# Tuning a nanobody against a Sulfolobales HEPN domain-containing protein

The target, a HEPN domain-containing protein from Sulfolobales: MSFLKDRAEEFLDNARYDLSKGYYNLTLFNVEQFIQLYAKYILYLKSGDYPKTHNILDLLKNVQLLYGDRCDIKDFINKNRDFLYVIYFSYTQGRYFGTQFSKEDAERSINVAELFRDIGRCLIT

The starting nanobody (numbered sequentially, not by an antibody scheme): QLQLVESGGGLVQAGGSMRLSCAASRNTRFPLVGWHRQAPGKQRELVAKILGDLTFYADSVKGRFTISRDNTKNTVYLQMNSLKVEDTAVYYCAAVSPDTKKLYWGQGTQVTVSS

Structure prediction before any mutation:
Amino acid sequence: MSFLKDRAEEFLDNARYDLSKGYYNLTLFNVEQFIQLYAKYILYLKSGDYPKTHNILDLLKNVQLLYGDRCDIKDFINKNRDFLYVIYFSYTQGRYFGTQFSKEDAERSINVAELFRDIGRCLIT
Amino acid sequence: QLQLVESGGGLVQAGGSMRLSCAASRNTRFPLVGWHRQAPGKQRELVAKILGDLTFYADSVKGRFTISRDNTKNTVYLQMNSLKVEDTAVYYCAAVSPDTKKLYWGQGTQVTVSS
């Protein structure tokens, strides 16, 4: 299952590159992929499996349930719930609703991804 | 079988107000809902969207239109104030399924603004 972590890290690297190029919609898309795969990775480490959902809100709730309210995971989810929905629906908003995300949106998405990565490292230690 | 049903359209004088409603035929919650409009001979355009509690408005309607949600009725509303003749269009709601991200469209409701 190390490929989940490796693929997630590649998505975060791609998101950082996209931000540097002004590709803000792609930044959010790659952040969504990072969160999804990284959440699956840390769930696998605890239980040997993970839910077959792509919904990052569901995956994050499962992380909280399985690991408990440690490393600020509950606060992270509660404070970022609306923006996690923005991340989760970022592709659909761009494709179907014509949304052009701002630089500020893309920067925030990277910050959310980095914070979740730090939380995940804390949880698995 | 899942259908989106718009209601509330009709004829209104310029400067008037109207409220559109969008409800699912089943009791399904949609985090992402948008109102779009299409005037004759024009492309369909997004007017407003709501994602969770976050809202967005096209510049042409900002300050005049308000999108809102009643979670107890699983209904999304578009309140349209200070209506102008150029707001005349067929208004469609669109919603994205939370699980599959499948896009659903309503059949539309006509709004006609007369001077």
């Amino acid at each position: 299952m190390s490929f989940l972590k490796d693929r997630a890290e590649e998505f975060l690297d791609n998101a950082r590159y996209d931000l540097s190029k002004g590709y803000y919609n792609l930044t959010l898309f790659n952040v969504e992929q990072f969160i999804q795969l990284y959440a699956k990775y840390i769930l696998y480490l605890k239980s040997g499996d993970y839910p077959k959902t792509h919904n990052i809100l569901d995956l994050l709730k499962n992380v909280q349930l399985l690991y408990g309210d440690r490393c600020d995971i509950k606060d992270f989810i509660n404070k970022n719930r609306d923006f996690l929905y923005v991340i989760y629906f970022s592709y659909t908003q761009g494709r179907y609703f014509g949304t052009q995300f701002s630089k500020e949106d893309a920067e925030r998405s990277i910050n959310v991804a980095e914070l979740f990565r730090d939380i995940g490292r804390c949880l698995i230690t | 079988q899942l259908q989106l049903v718009e209601s509330g359209g009709g004829l209104v004088q310029a400067g008037g107000s109207m409220r559109l409603s969008c409800a699912a035929s089943r009791n399904t919650r949609f985090p992402l809902v948008g109102w779009h409009r299409q005037a004759p001979g024009k492309q369909r355009e997004l007017v407003a969207k709501i994602l969770g509690d976050l809202t967005f408005y096209a510049d042409s309607v900002k300050g005049r239109f308000t999108i809102s949600r009643d979670n107890t009725k699983n209904t999304v509303y578009l309140q349209m104030n200070s209506l102008k003749v150029e707001d005349t269009a067929v208004y469609y709601c669109a919603a994205v399924s939370p699980d599959t991200k499948k896009l659903y469209w309503g059949q539309g409701t006509q709004v006609t603004v007369s001077s």

All structures and effects here are computed rather than measured, with each outcome drawn from comparing how predicted interfaces score.

## Round 1

The nanobody first receives Leu32Phe + Leu51Gly + Ser97Tyr. Its Leu32 rests against target Phe89, Gln93 and Phe97, its Leu51 covers target Tyr85, Val86 and Phe89, and its Ser97 grazes that same Phe89.

The combination is predicted to impair binding severely, so the starting sequence remains the working design. No reliable pose emerges. Stripping away one leucine while enlarging other side chains may spoil the hydrophobic fit.

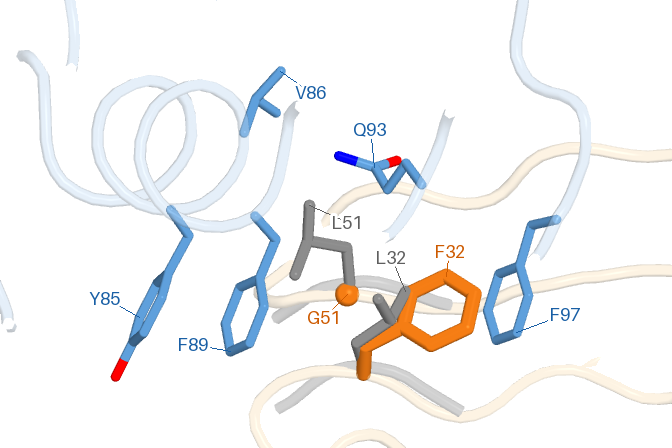
Leu32Phe and Leu51Gly overlaid on the earlier pose, with old side chains gray, new ones orange, and target residues including Tyr85, Phe89 and Phe97 blue. Each close-up shows one of several predicted models, with close polar atoms joined by dashes; the discussion ignores those that don't recur across predictions.

## Round 2

Lys101Trp replaces a CDR3 lysine that lies along target Tyr88 and hydrogen-bonds to its backbone.

This is predicted to improve binding and enters the working design. The tryptophan hydrogen-bonds to target Tyr88, spreads over Tyr88, Phe89 and Thr92, and makes a backbone hydrogen bond with Tyr96. Broader packing probably helps, as may a new salt bridge between binder Arg29 and target Asp82.

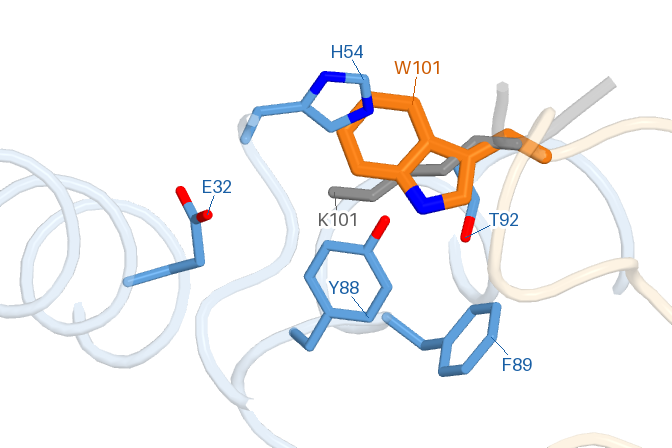
Lys101Trp beside target Tyr88, Phe89 and Thr92.

## Round 3

Arg29Ser + Val96Gly + Ser97Gly shortens three side chains. The arginine pairs with target Asp82, the valine meets Phe89 and Tyr96, and the serine brushes Phe89.

The result is a predicted loss. Binder positions 29 and 96 hold no lasting contact, and its Leu32 and His36 let go of target Phe97, suggesting that the surrounding interface loosens too.

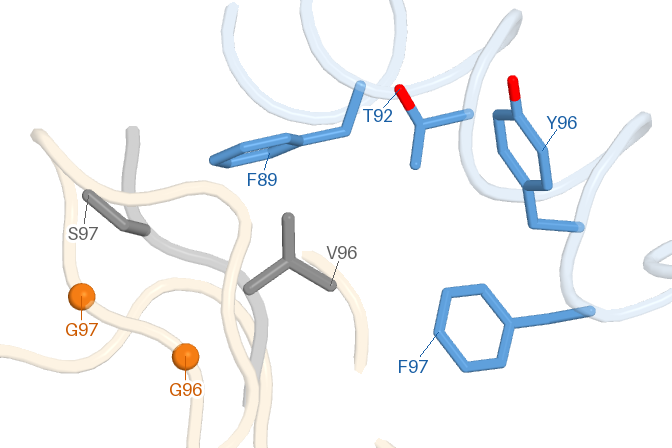
Val96Gly and Ser97Gly near target Phe89, Tyr96 and Phe97.

## Round 4

Gly52Leu adds a side chain where CDR2 only skims target Asp82 and Val86.

By the score, the variant is far inferior. The leucine reaches target Asp82 and Tyr85, but two salt bridges vanish: binder Arg29 to target Asp82, and binder Asp53 to target Arg108. Its branched bulk may displace the loop.

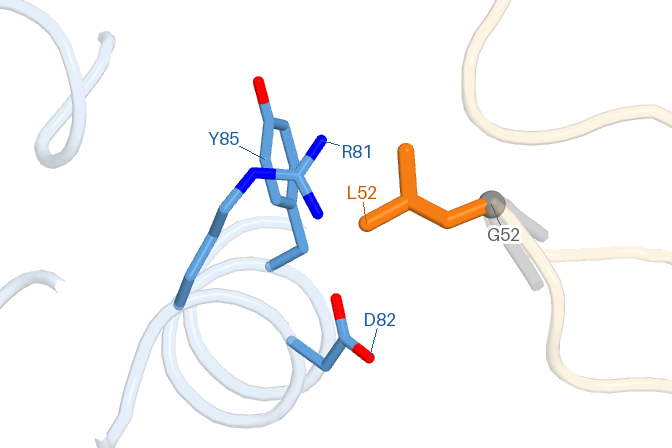
Gly52Leu near target Asp82 and Tyr85, with the old binder overlaid on the new pose.

## Round 5

Pro98Leu alters a CDR3 proline that touches target Phe89 and hydrogen-bonds through its backbone to Tyr88.

A large predicted loss follows. The leucine contacts both target rings, but that hydrogen bond goes, along with the binder's Arg29 salt bridge and its Trp101 backbone bond to target Tyr96. In this background, the loop may have to rearrange to fit leucine.

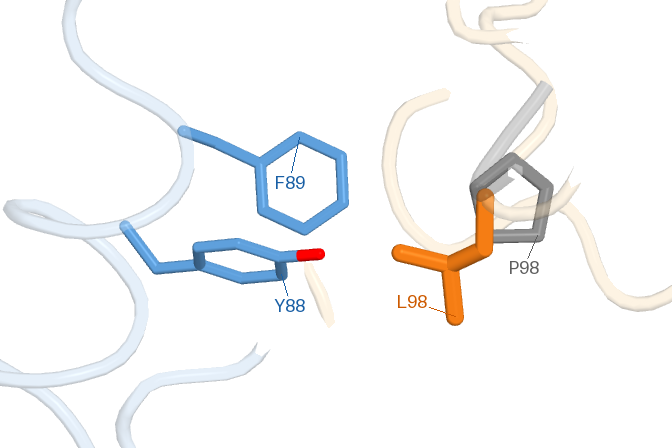
Pro98Leu beside target Tyr88 and Phe89, with the old binder overlaid on the new pose.

## Round 6

Next comes Gly52His + Asp53Asn + Lys102Ser. The glycine lightly touches target Asp82 and Val86, the aspartate sits against Asp82 and pairs with Arg108, and the lysine has no steady partner.

The trio is predicted to boost binding and is carried forward. The histidine settles on target Tyr85, the asparagine just grazes Asp82, and the serine stays free. Binder Leu51 regains target Tyr85, although the binder's Arg29 salt bridge is lost. Ring packing and less negative charge beside target Asp82 could both contribute.

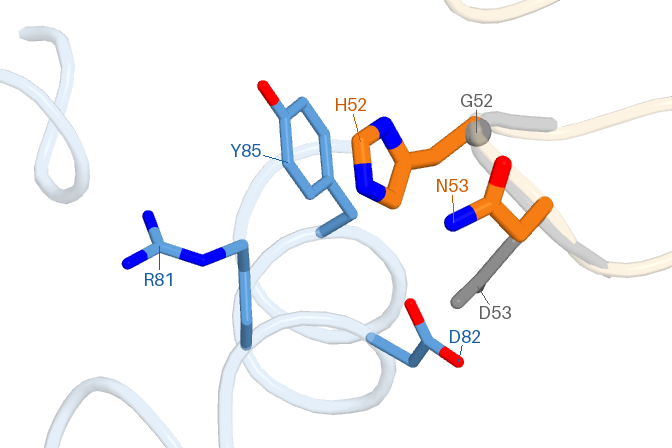
Gly52His and Asp53Asn near target Asp82 and Tyr85, with the old binder overlaid on the new pose.

## Round 7

Pro31Met + Asp99Glu replaces a CDR1 proline lying on target Tyr85 and Phe89, plus an aspartate with no stable contact.

The pair is predicted to diminish binding. Methionine touches the same rings and glutamate finds no partner, while binder Leu51, Val96 and Pro98 each lose an interaction. Proline's rigidity may help position its neighbors.

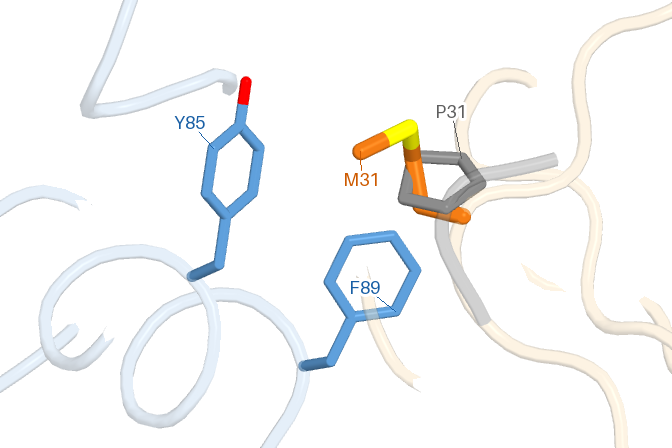
Pro31Met against target Tyr85 and Phe89.

## Round 8

Leu32Asn + Lys49Asn + Trp101His spans all three loops. On the target, the leucine contacts Phe89, Gln93 and Phe97, the lysine hydrogen-bonds to Gln93 and Thr99, and the tryptophan engages Tyr88, Tyr91, Thr92 and Tyr96.

This set is predicted to be strongly deleterious. Both asparagines hydrogen-bond to target Gln93 and the histidine to Tyr88, but the Thr99 bond disappears. Burying polar amides against phenylalanines plausibly costs more than these bonds repay.

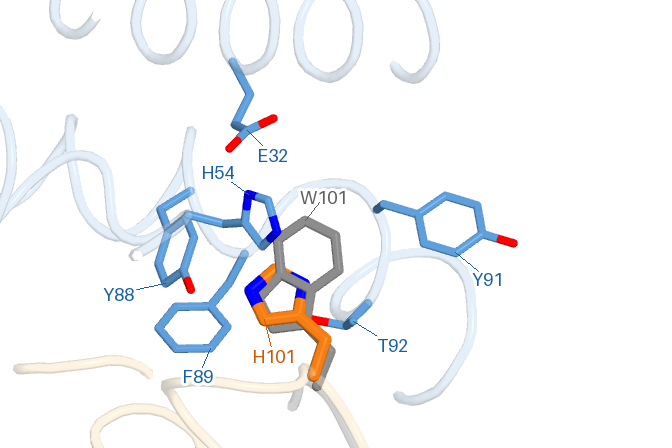
Trp101His among target Tyr88, Phe89, Tyr91 and Thr92.

## Round 9

Arg29Glu + His52Ala reverses the charge of a now unpaired arginine and trims the histidine resting on target Tyr85.

The variant is inferior by the score. Alanine still touches that tyrosine, and glutamate stays unengaged. A methyl group may replace the ring poorly, though the charge reversal could also matter.

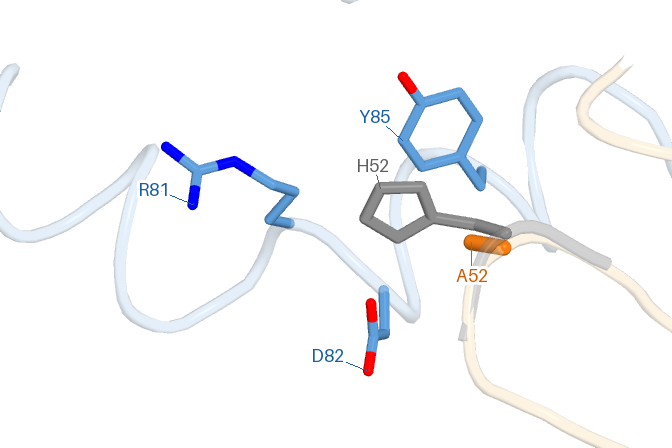
His52Ala near target Arg81, Asp82 and Tyr85.

## Round 10

In His52Gly + Leu54Val + Val96Ile, the outgoing histidine contacts target Tyr85, the leucine Asp82, and the valine Phe89 and Thr92.

The predicted loss is large. Both CDR2 positions disengage. Isoleucine adds target Tyr96 and Phe97, but binder Trp101 loses its hold on target Tyr91 and Tyr96. Reduced CDR2 packing likely accounts for part of the drop.

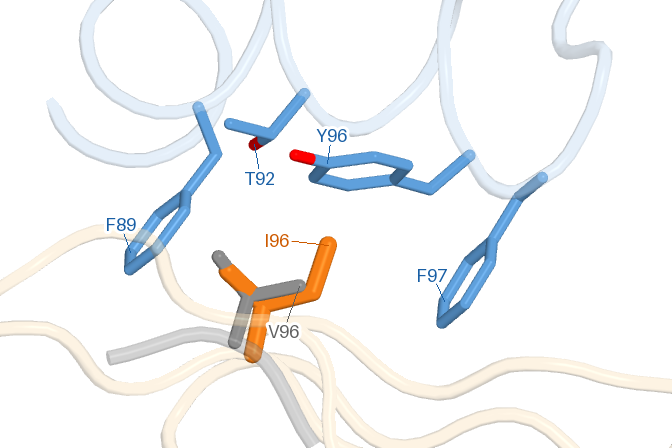
Val96Ile beside target Phe89, Thr92, Tyr96 and Phe97.

## Round 11

Arg29Val + Val33Leu + Leu51Met changes the unpaired arginine, a valine just reaching target Phe97, and the leucine over target Tyr85, Val86 and Phe89.

Together they are predicted to diminish binding sharply. The nanobody cannot be placed with confidence, so there are no contacts to show which change is responsible.

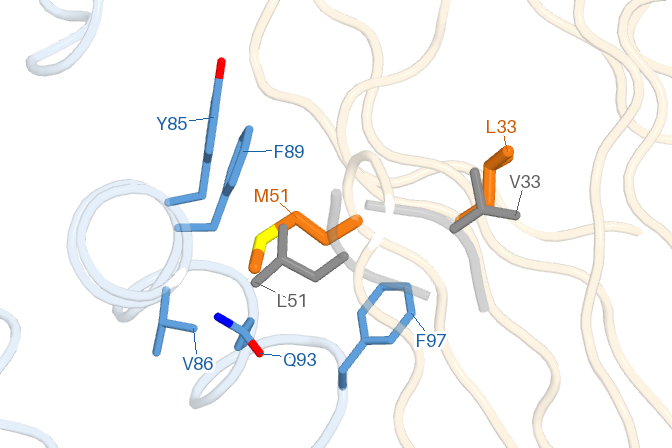
Leu51Met and Val33Leu with target Tyr85, Val86, Phe89 and Phe97.

## Round 12

Leu32Ile + Asp99Asn + Leu103Val swaps the leucine on target Phe89, Gln93 and Phe97, a free aspartate, and the leucine on target Tyr96.

These changes are predicted to impair binding greatly, and they leave no trustworthy pose. Isoleucine and valine branch closer to the backbone than leucine, so shape may matter here as much as hydrophobicity.

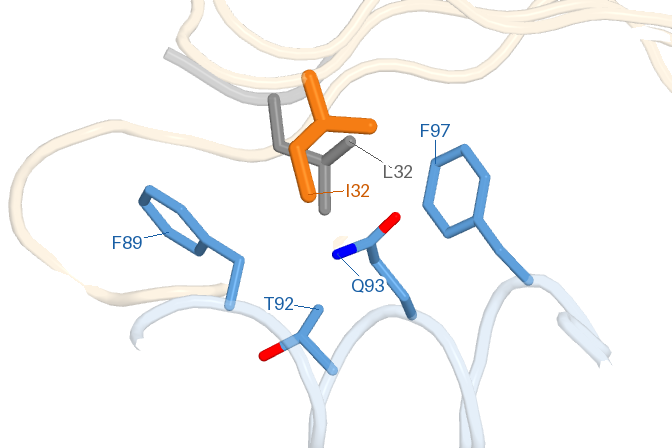
Leu32Ile near target Phe89, Gln93 and Phe97.

## Round 13

His52Leu alone exchanges the ring on target Tyr85 for an aliphatic side chain.

It is predicted to be highly deleterious. Leucine keeps that contact, but binder Leu51 leaves target Tyr85 and binder Leu54 leaves target Asp82. As in round 4, leucine here appears to disturb its neighbors.

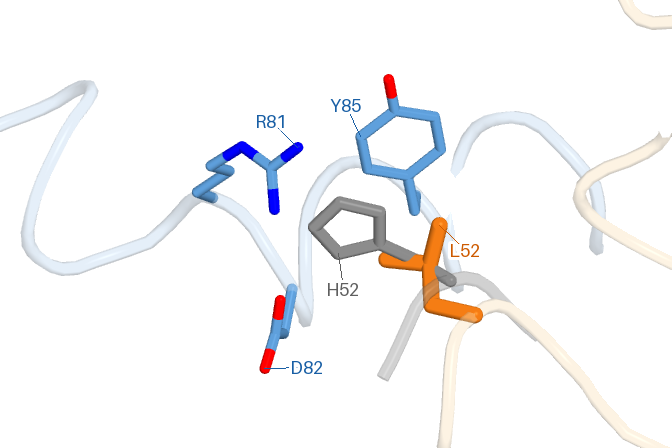
His52Leu beside target Arg81, Asp82 and Tyr85.

## Round 14

Asn53Trp + Trp101Tyr replaces the asparagine skimming target Asp82 and the tryptophan that covers Tyr88, Tyr91 and Thr92 and bonds to Tyr96.

The score rates this far inferior. The new tryptophan presses on and hydrogen-bonds to target Asp82, while the tyrosine retains all but the Tyr91 contact. Binder Pro31 comes off target Tyr85, perhaps because the added CDR2 bulk shifts the fit.

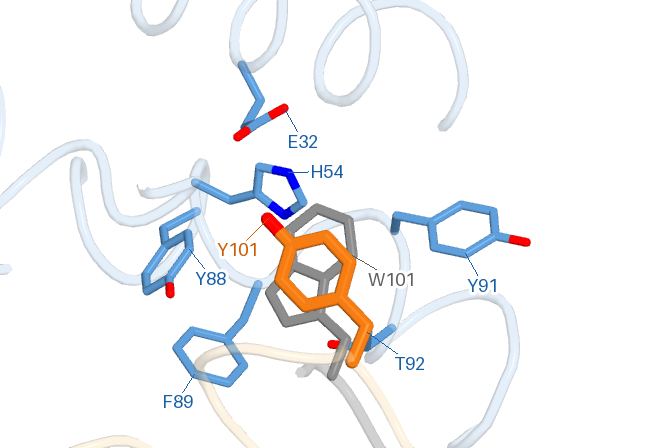
Trp101Tyr among target Tyr88, Tyr91 and Thr92.

## Round 15

Leu51Pro changes only the leucine spanning target Tyr85, Val86 and Phe89.

It brings a severe predicted loss, with no dependable pose. Proline has less reach and restricts the backbone, so both packing and CDR2 shape probably suffer.

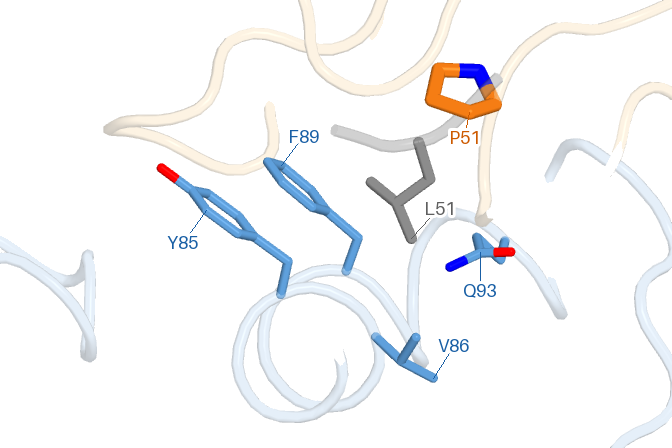
Leu51Pro with target Tyr85, Val86 and Phe89.

## Round 16

Val96Ile, now by itself, enlarges the valine touching target Phe89 and Thr92.

It is predicted to impair binding, though less than the round 10 combination. Isoleucine again adds target Tyr96 and Phe97, and binder Trp101 again loses its backbone hydrogen bond. The extra carbon seems to crowd the site.

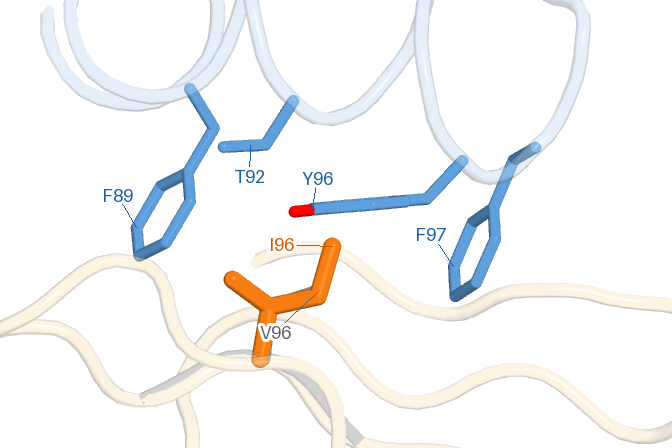
Val96Ile near target Phe89, Thr92, Tyr96 and Phe97.

## Round 17

Trp101Lys restores the starting residue in place of the tryptophan engaging target Tyr88, Tyr91, Thr92 and Tyr96.

The change is predicted to be roughly neutral, and the working design keeps tryptophan. Lysine lies along target Tyr88 and Thr92, bonds to the Tyr88 backbone, and forms a salt bridge with Glu32. These polar interactions may offset the missing ring.

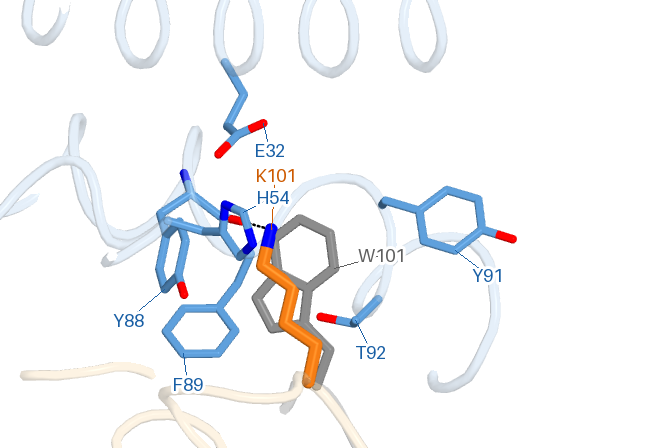
Trp101Lys beside target Glu32, Tyr88 and Thr92.

## Round 18

Pro98Leu + Trp101Lys combines that same tryptophan swap with replacement of the proline whose backbone bonds to target Tyr88.

The pair is predicted to be beneficial and joins the working design. Leucine keeps the backbone bond, both new side chains contact target Tyr88 and Phe89, and lysine also reaches Thr92. The gain comes despite binder Asp99 approaching the like-charged target Asp58. Flexible lysine may accommodate leucine better than tryptophan does in round 5, although the round 6 changes also separate the two backgrounds.

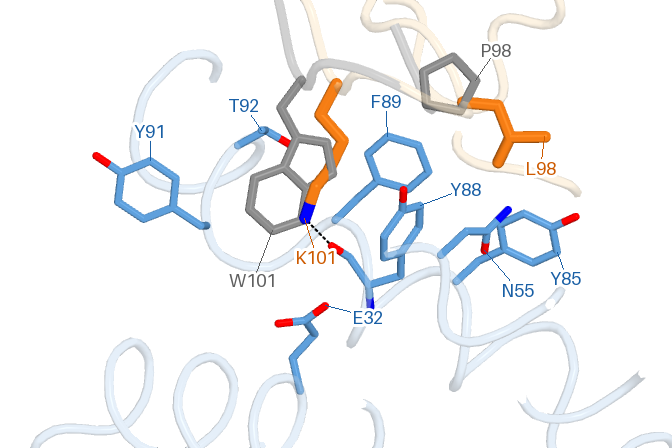
Pro98Leu and Trp101Lys with target Tyr88, Phe89 and Thr92.

## Round 19

His52Val + Leu54Val + Leu103Asp replaces the histidine on target Asp82 and Tyr85, and the leucines on target Asp82 and Tyr96, respectively.

A steep predicted loss leaves the working design unchanged. Binder Val52 keeps only target Tyr85, binder Val54 still meets target Asp82, and the aspartate touches and hydrogen-bonds to Tyr96. Smaller side chains and a partly buried charge are plausible costs.

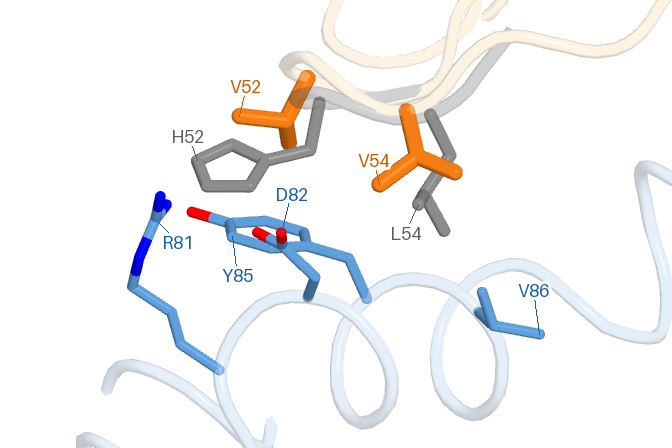
His52Val and Leu54Val near target Asp82, Tyr85 and Val86.

## What this target wants from a binder

The best design comes from round 18 and carries Gly52His + Asp53Asn + Pro98Leu + Lys102Ser. It is predicted to bind far better than the starting nanobody.

Its sequence: QLQLVESGGGLVQAGGSMRLSCAASRNTRFPLVGWHRQAPGKQRELVAKILHNLTFYADSVKGRFTISRDNTKNTVYLQMNSLKVEDTAVYYCAAVSLDTKSLYWGQGTQVTVSS

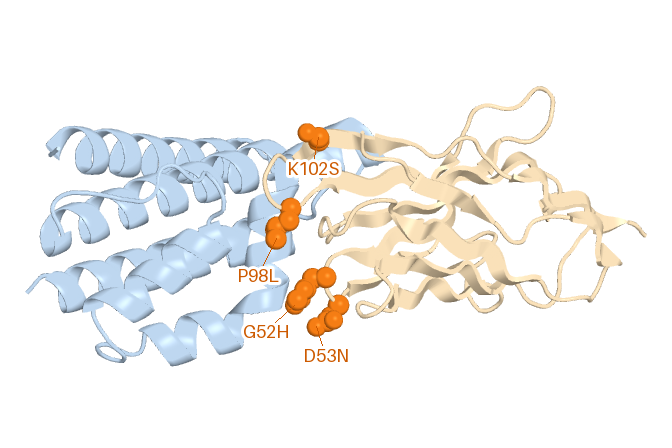
The final complex, with the target pale blue, the binder pale orange, and side chains that differ from the start as orange spheres.

The predictions favor closely fitted hydrophobic side chains over the target's helical aromatic patch of Tyr85, Tyr88, Phe89, Tyr96 and Phe97. The binder supplies Pro31, Leu32, Leu51, Val96 and Leu103, while its His36, Leu46 and Ala94 surround target Phe97. Binder Lys49 adds hydrogen bonds to target Gln93 and Thr99.

Near target Asp82 and Tyr85, the favored CDR2 combines His52, a neutral Asn53 and Leu54. Against target Tyr88, binder position 101 accepts tryptophan or lysine, depending on context, and Leu98 gives a predicted gain only in the design with Lys101.

The predictions argue against leucine at binder position 52, proline at 51 and isoleucine at 96. Combined changes also caution against shrinking the contact leucines or making them polar. Extra contacts at one residue often accompany a predicted loss when its neighbors give up theirs.